# Nanobody variants against a DUF1330 domain-containing protein

Target, a DUF1330 domain-containing protein from Pigmentiphaga: MSCYLISEIEWLDTEPMKRYLPLVELSKQKYGGRYLVRGGNPRLLEGEGNVRRMVVTEFDSVEQAMRWWNSPEYAEAKAIRQPVTRCRVVLVDGDIERELPAA

Starting nanobody, numbered sequentially like the target: EVKLVESGGGLVQPGGSLRLSCAASGSISRFYEMGWYRQTPGKQRDLVADIFNDGITLYGDSVKGRFTISRDNTKNTVYLQMNSLKPEDTAVYYCYGDELRKGKYWGQGTQVTVSS

Structure prediction before any mutation:
């Protein structure tokens, strides 16, 4: 069953992005993460604060997403990102069934 | 299918300027990232400039302050303004874009030659 990693990221200093992005992309690729949204052009409809960069990544399972989250490959990218961002990262279960909309 | 087409390369004297264009065959709003790499023979492609769909820009260290990337959504085009050109900037310049569902696209490249 798919699960979804949902990240809201505000970069306080963008200089480290060019080191971070290749590392996080490779780490996700190694552990089966598939990007569904990168950046997303989010629009705040309700609530407070800035919602700037959103990333949604699909994994085959929570266990696989957690293997990635705890991996040494991601740890390197995380260490670059954390000092220069404000972020929330949430992992949610996906539905196992959905009906397609009527045509 | 989206295609990326570069233009604006050519021969220029040191200290001169060029403006490269990368036109997409469809809306660039589908590209979360677009940018420019360059390559000299025998070397890996180097990042020159990158622009994201939220307006964040990144630059390679050797071009900071001289090059400016920009994006025009109405023309579906990304630009690279190159000022104060040096012989070391001589390379093939490639446009690239990353579209979430289809992955990365590369243009064919355009030659920039800075000759003293």
């Amino acid at each position: 069953m798919s699960c979804y990693l949902i990240s809201e990221i505000e970069w306080l200093d963008t200089e480290p992005m060019k080191r971070y992005l290749p590392l996080v992309e490779l780490s996700k690729q190694k552990y089966g993460g598939r990007y569904l949204v990168r950046g997303g052009n989010p629009r705040l409809l309700e609530g407070e604060g800035n919602v700037r960069r959103m990333v949604v990544t699909e994994f085959d399972s929570v266990e696989q997403a957690m293997r990635w989250w705890n991996s040494p490959e991601y740890a390197e990218a995380k260490a670059i990102r954390q000092p220069v961002t404000r972020c929330r990262v949430v992992l949610v279960d996906g539905d196992i069934e959905r009906e397609l909309p009527a045509a | 299918e989206v295609k990326l087409v570069e233009s604006g390369g050519g021969l220029v004297q040191p200290g001169g300027s060029l403006r490269l264009s990368c036109a997409a065959s469809g809306s660039i709003s589908r590209f979360y990232e677009m940018g420019w790499y360059r390559q000299t023979p025998g070397k890996q492609r180097d990042l020159v400039a990158d622009i994201f769909n939220d307006g964040i820009t990144l630059y390679g260290d050797s071009v900071k302050g001289r090059f400016t990337i920009s994006r025009d959504n109405t023309k579906n085009t990304v630009y690279l303004q190159m000022n104060s050109l040096k012989p070391e900037d001589t390379a093939v310049y490639y446009c690239y874009g990353d579209e979430l569902r289809k992955g990365k696209y590369w243009g064919q490249g355009t030659q920039v030659t800075v000759s003293s």

All structures and binding outcomes here are computed predictions, and none was measured.

## F52T

In the binder's CDR2, Phe52 rested against target helix residues Met17 and Leu21. Replacing it with threonine was predicted to destabilize the complex. No reliable pose emerged, but a short, polar side chain probably covered this hydrophobic patch poorly.

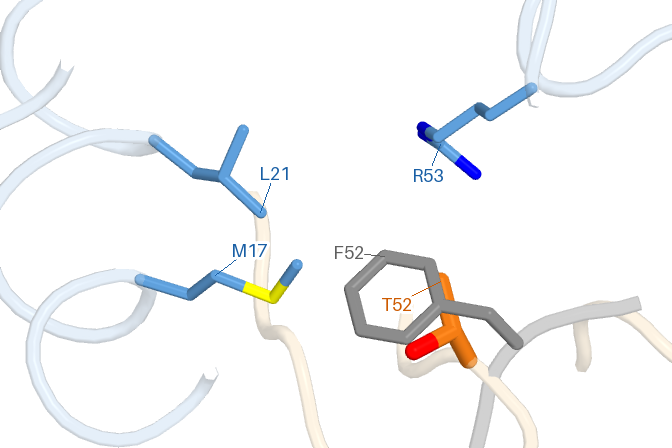
F52T beside target Met17, Leu21 and Arg53, with the old side chain gray, the new one orange and target residues blue. These views use one predicted model apiece and draw its polar contacts as dashes; the text counts only contacts that most of the models share.

## D54L + D98Y

Binder Asp54 in CDR2 and Asp98 in CDR3 formed salt bridges with target Arg53 and Arg38, respectively. With leucine and tyrosine in their places, the variant ranked worse. Its pose was uncertain. Neither replacement could balance an arginine's charge, though the two losses could not be weighed separately.

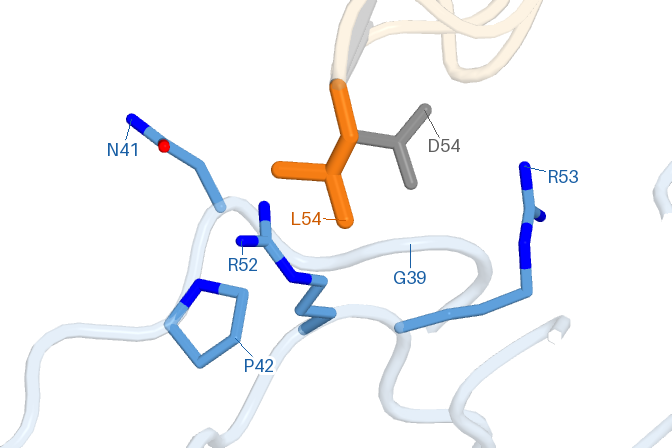
D54L near target Arg52 and Arg53, with the variant overlaid on the earlier design's pose.

## I56L

Ile56 in CDR2 lay against target Thr14 and Met17. Moving its branch point outward, to give leucine, was predicted to destabilize the complex and left no dependable pose. Since the two residues are similarly sized and hydrophobic, shape probably mattered here.

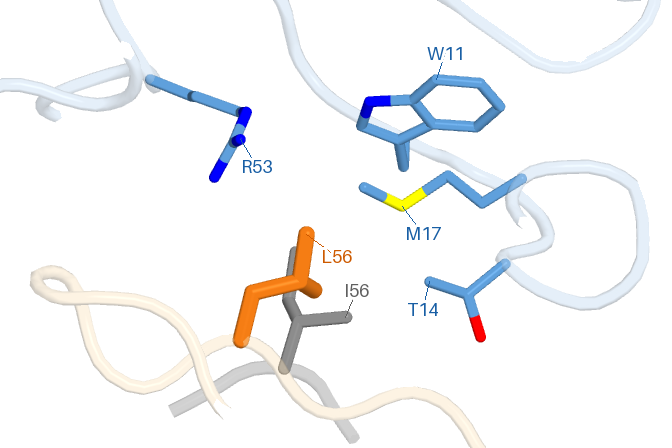
I56L near target Trp11, Thr14 and Met17.

## T57Q + L100I

Thr57 in CDR2 had no consistent target contact, while Leu100 in CDR3 leaned on target Arg38. Together, glutamine and isoleucine were predicted to stabilize the complex, and both were carried forward.

Gln57 grazed target Thr14, and Ile100 lay along target strand residues Tyr35, Val37 and Arg38. Binder Asp98 lost its salt bridge to Arg38. Broader hydrophobic packing may have outweighed that loss, but neither change was tested alone.

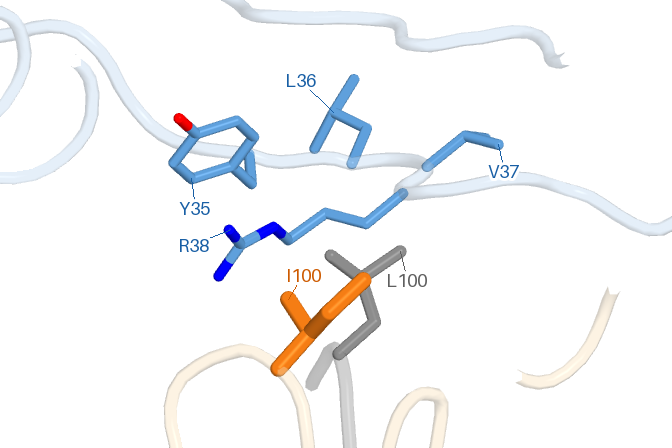
L100I beside target Tyr35, Leu36, Val37 and Arg38.

## N53D + L58I

In CDR2, Asn53 hydrogen-bonded to the backbone of target Arg38, and Leu58 touched target Thr14 and Met17. The aspartate and isoleucine variant ranked worse than the best design so far, with no trustworthy pose. Aspartate lacks asparagine's side-chain hydrogen-bond donor, and isoleucine branches closer to the backbone. Either difference could have disturbed the fit.

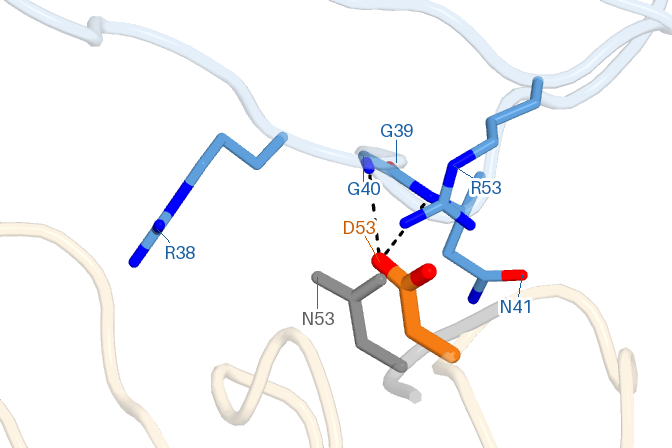
N53D near target Arg38, Gly39 and Gly40.

## N53D + R101K

The same change to backbone-bonded Asn53 was paired with lysine at CDR3 position 101. There, Arg101 had formed a salt bridge with target Glu58 while sitting near the like charge of target Arg34. The pair was predicted to destabilize the complex, and its placement was unresolved. Lysine preserved the charge, which cast suspicion on Asp53, although arginine's shape might also have mattered.

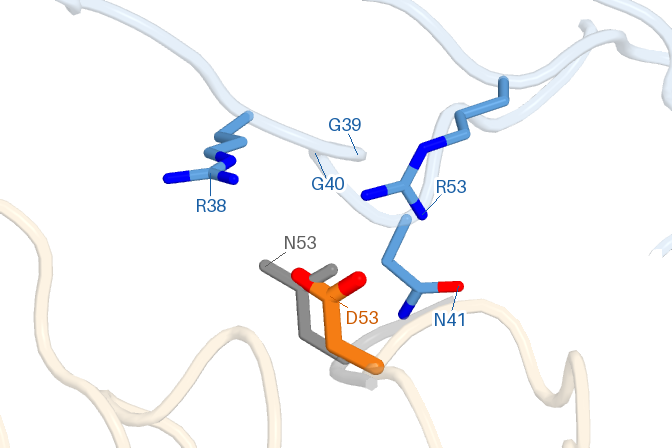
N53D beside target Arg38, Gly40 and Asn41.

## N53D + R101L

Aspartate again replaced Asn53, the partner of target Arg38's backbone, while leucine replaced Arg101, the partner of target Glu58. This variant ranked far worse and had no reliable pose. The steeper fall than with lysine suggested that positive charge at 101 helped, at least alongside Asp53.

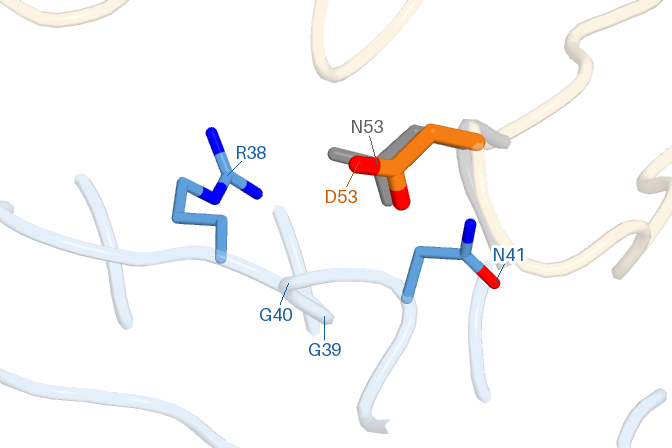
N53D with target residues Arg38 through Asn41.

## Y32D + L58Y

Tyr32 in CDR1 both hydrogen-bonded to and lay against target Arg38, and binder Leu58 met target Thr14 and Met17. Introducing aspartate and tyrosine, respectively, was predicted to destabilize the complex greatly. No binding position could be assigned with confidence. A short acid may have been a poor substitute for the ring at 32, or a bulky tyrosine at 58 may have crowded the helix.

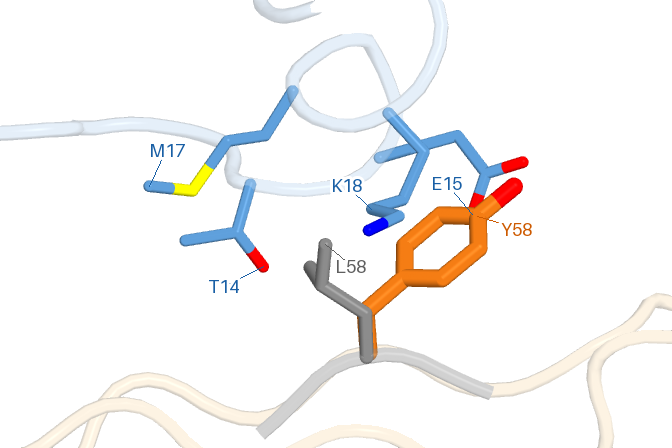
L58Y near target Thr14, Glu15, Met17 and Lys18.

## N53D + R101M

Here methionine replaced Arg101, which had paired with target Glu58, and aspartate replaced Asn53, which had bonded to target Arg38's backbone. The result ranked far worse, again without a dependable pose. Methionine is long and flexible but uncharged, so its similarity in outcome to leucine supported a role for charge at 101.

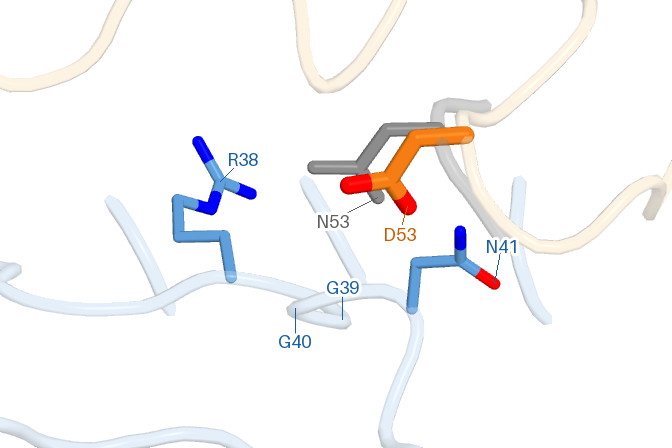
N53D next to target Arg38, Gly39, Gly40 and Asn41.

## F31P + F52L

Phe31 in CDR1 made no lasting target contact, whereas Phe52 covered target Met17 and Leu21. With proline at 31 and leucine at 52, the variant ranked better and became the best design so far.

Pro31 also lacked steady contacts, and Leu52 only brushed target Met17, Leu21 and Arg53. Binder Ile100 extended its packing to target Leu36. Proline may have stiffened CDR1, or the smaller but still hydrophobic leucine may have let the binder settle closer. The pairing left the credit unassigned.

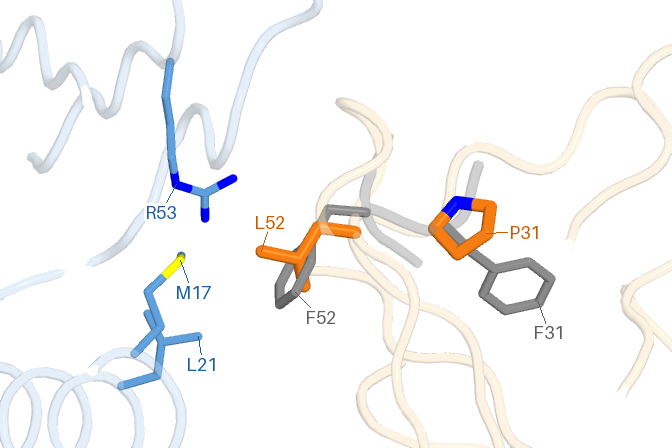
F52L and F31P, with target Met17, Leu21 and Arg53.

## L52P + I100L

Binder Leu52 lightly touched target Met17, Leu21 and Arg53, and Ile100 spanned target Tyr35 through Arg38. Proline at 52 with a return to leucine at 100 ranked far worse. The pose was unresolved. Proline removes a backbone hydrogen-bond donor and could have distorted CDR2, while leucine may have fitted the strand less closely.

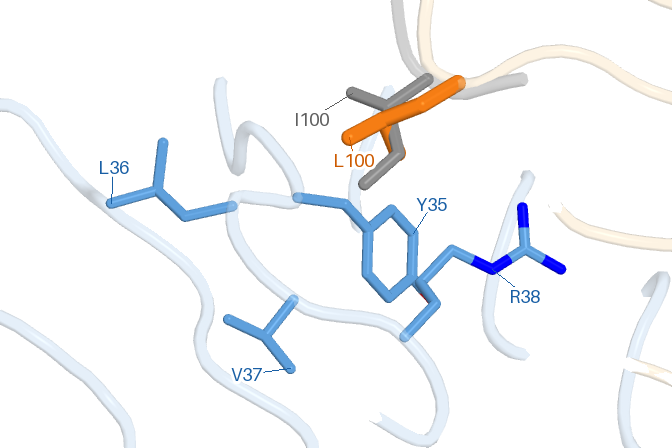
I100L against target Tyr35, Leu36, Val37 and Arg38.

## I56E

Glutamate replaced binder Ile56, which still rested on target Thr14 and Met17. This single change was predicted to destabilize the complex severely. Although no reliable pose was available, a likely cost was placing a charge against a largely nonpolar surface.

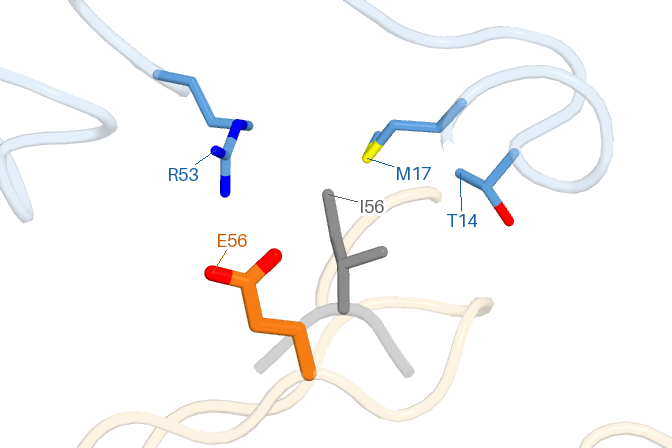
I56E near target Thr14, Met17 and Arg53.

## Y32I + I100L

Isoleucine replaced Tyr32, with its hydrogen bond and packing to target Arg38, and leucine replaced Ile100, which covered target Tyr35 through Arg38. The variant ranked about the same, so neither change was kept.

Ile32 made no steady contact, and Leu100 retained only Tyr35 and Arg38. However, binder Glu33 and Asp98 gained salt bridges to Arg38, Leu52 packed against target Leu21, and binder Lys64 no longer sat near the like charge of target Lys18. These shifts may have offset the losses. The tolerance of Leu100 here also pointed to proline as the likelier problem in L52P + I100L.

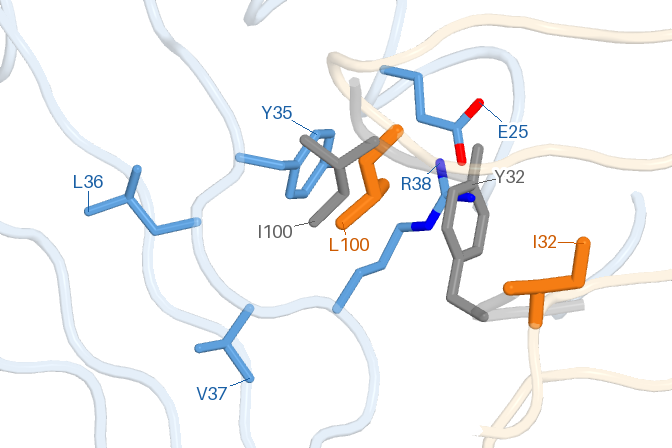
I100L and Y32I, with target Glu25 and Tyr35 through Arg38.

## N53L + L58F

Binder Asn53 held its hydrogen bond to target Arg38's backbone, and Leu58 touched target Met17. Their replacement by leucine and phenylalanine was predicted to destabilize the complex.

Leu53 met target Gly40, and Phe58 spread over target Thr14, Met17 and Lys18. Lys18 gained salt bridges with binder Glu33 and Asp50, but lost its salt bridge with Asp61 and its hydrogen bond with Tyr59's backbone. Asp61 also left the like charge of target Glu15. The added contacts apparently did not repay the lost ones, including Asn53's hydrogen bond.

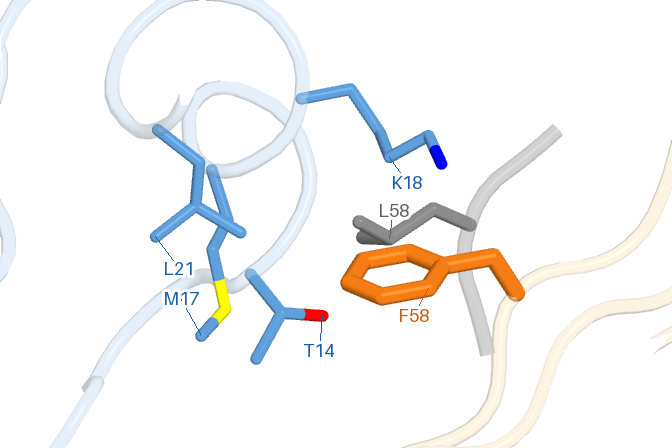
L58F beside target Thr14, Met17, Lys18 and Leu21.

## D98A

In the best design so far, CDR3 Asp98 had no persistent target contact. Trimming it to alanine was predicted to stabilize the complex, and the change was kept. Ala98 made no steady contact either, so contacts did not explain the gain. Removing an unpaired charge may have eased the cost of shedding water near the interface.

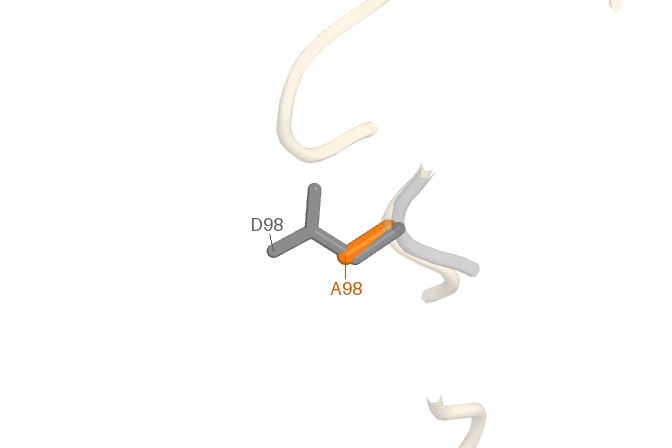
D98A, with no target residue close enough to be drawn.

## Y32Q + I56H

Glutamine replaced Tyr32, which lay against and hydrogen-bonded to target Arg38, and histidine replaced Ile56, which contacted target Thr14 and Met17. The variant ranked far worse and lacked a dependable pose. The earlier single changes at 56 made histidine a plausible cause, though glutamine may have contributed.

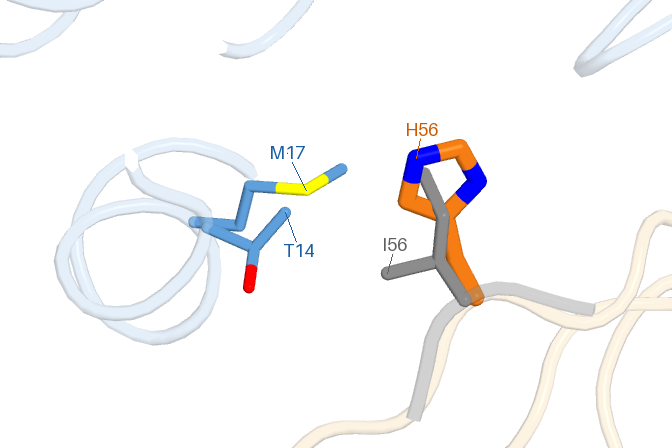
I56H near target Thr14 and Met17, with the variant overlaid on the earlier design's pose.

## The final design

The best design overall combined F31P + F52L + T57Q + D98A + L100I. It ranked far better than the start, and its predicted interface was moderately confident.

Final sequence: EVKLVESGGGLVQPGGSLRLSCAASGSISRPYEMGWYRQTPGKQRDLVADILNDGIQLYGDSVKGRFTISRDNTKNTVYLQMNSLKPEDTAVYYCYGAEIRKGKYWGQGTQVTVSS

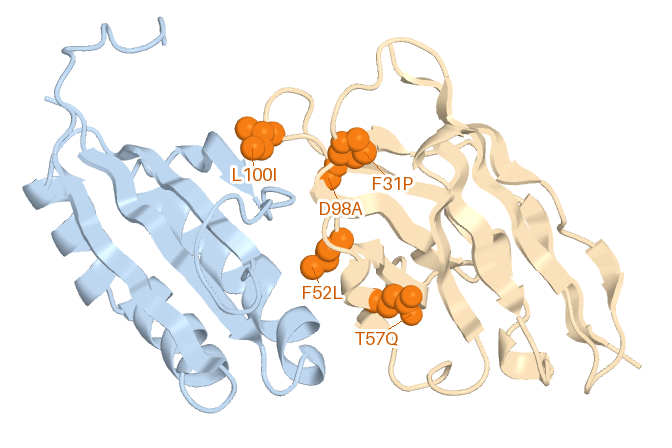
The whole final complex, with the target pale blue, the binder pale orange and side chains that differ from the start as orange spheres.

## What this target wants from a binder

The predictions favored hydrophobic side chains on two target surfaces. On the helix around Thr14, Met17 and Lys18, these were binder Ile56 and Leu58, with leucine or phenylalanine nearby at 52. Along the strand from Tyr35 to Arg38, binder Ile100 gave broader coverage than leucine, though its benefit was never isolated.

Polar contacts completed the modelled interface. Binder Tyr32 and Asn53 hydrogen-bonded to target Arg38, Asp54 paired with target Arg53, and Lys64 paired with target Glu15. Target Lys18 engaged binder Asp61 and the backbone of Tyr59. Alanine was preferred to an unpaired aspartate at binder position 98.

The clearest changes to avoid were threonine at 52 and leucine or glutamate at 56. On the weaker evidence of paired changes, the predictions also favored keeping Asn53, Asp54, Leu58 and a positive charge at 101, while avoiding proline at 52, histidine at 56 and aspartate or glutamine at 32.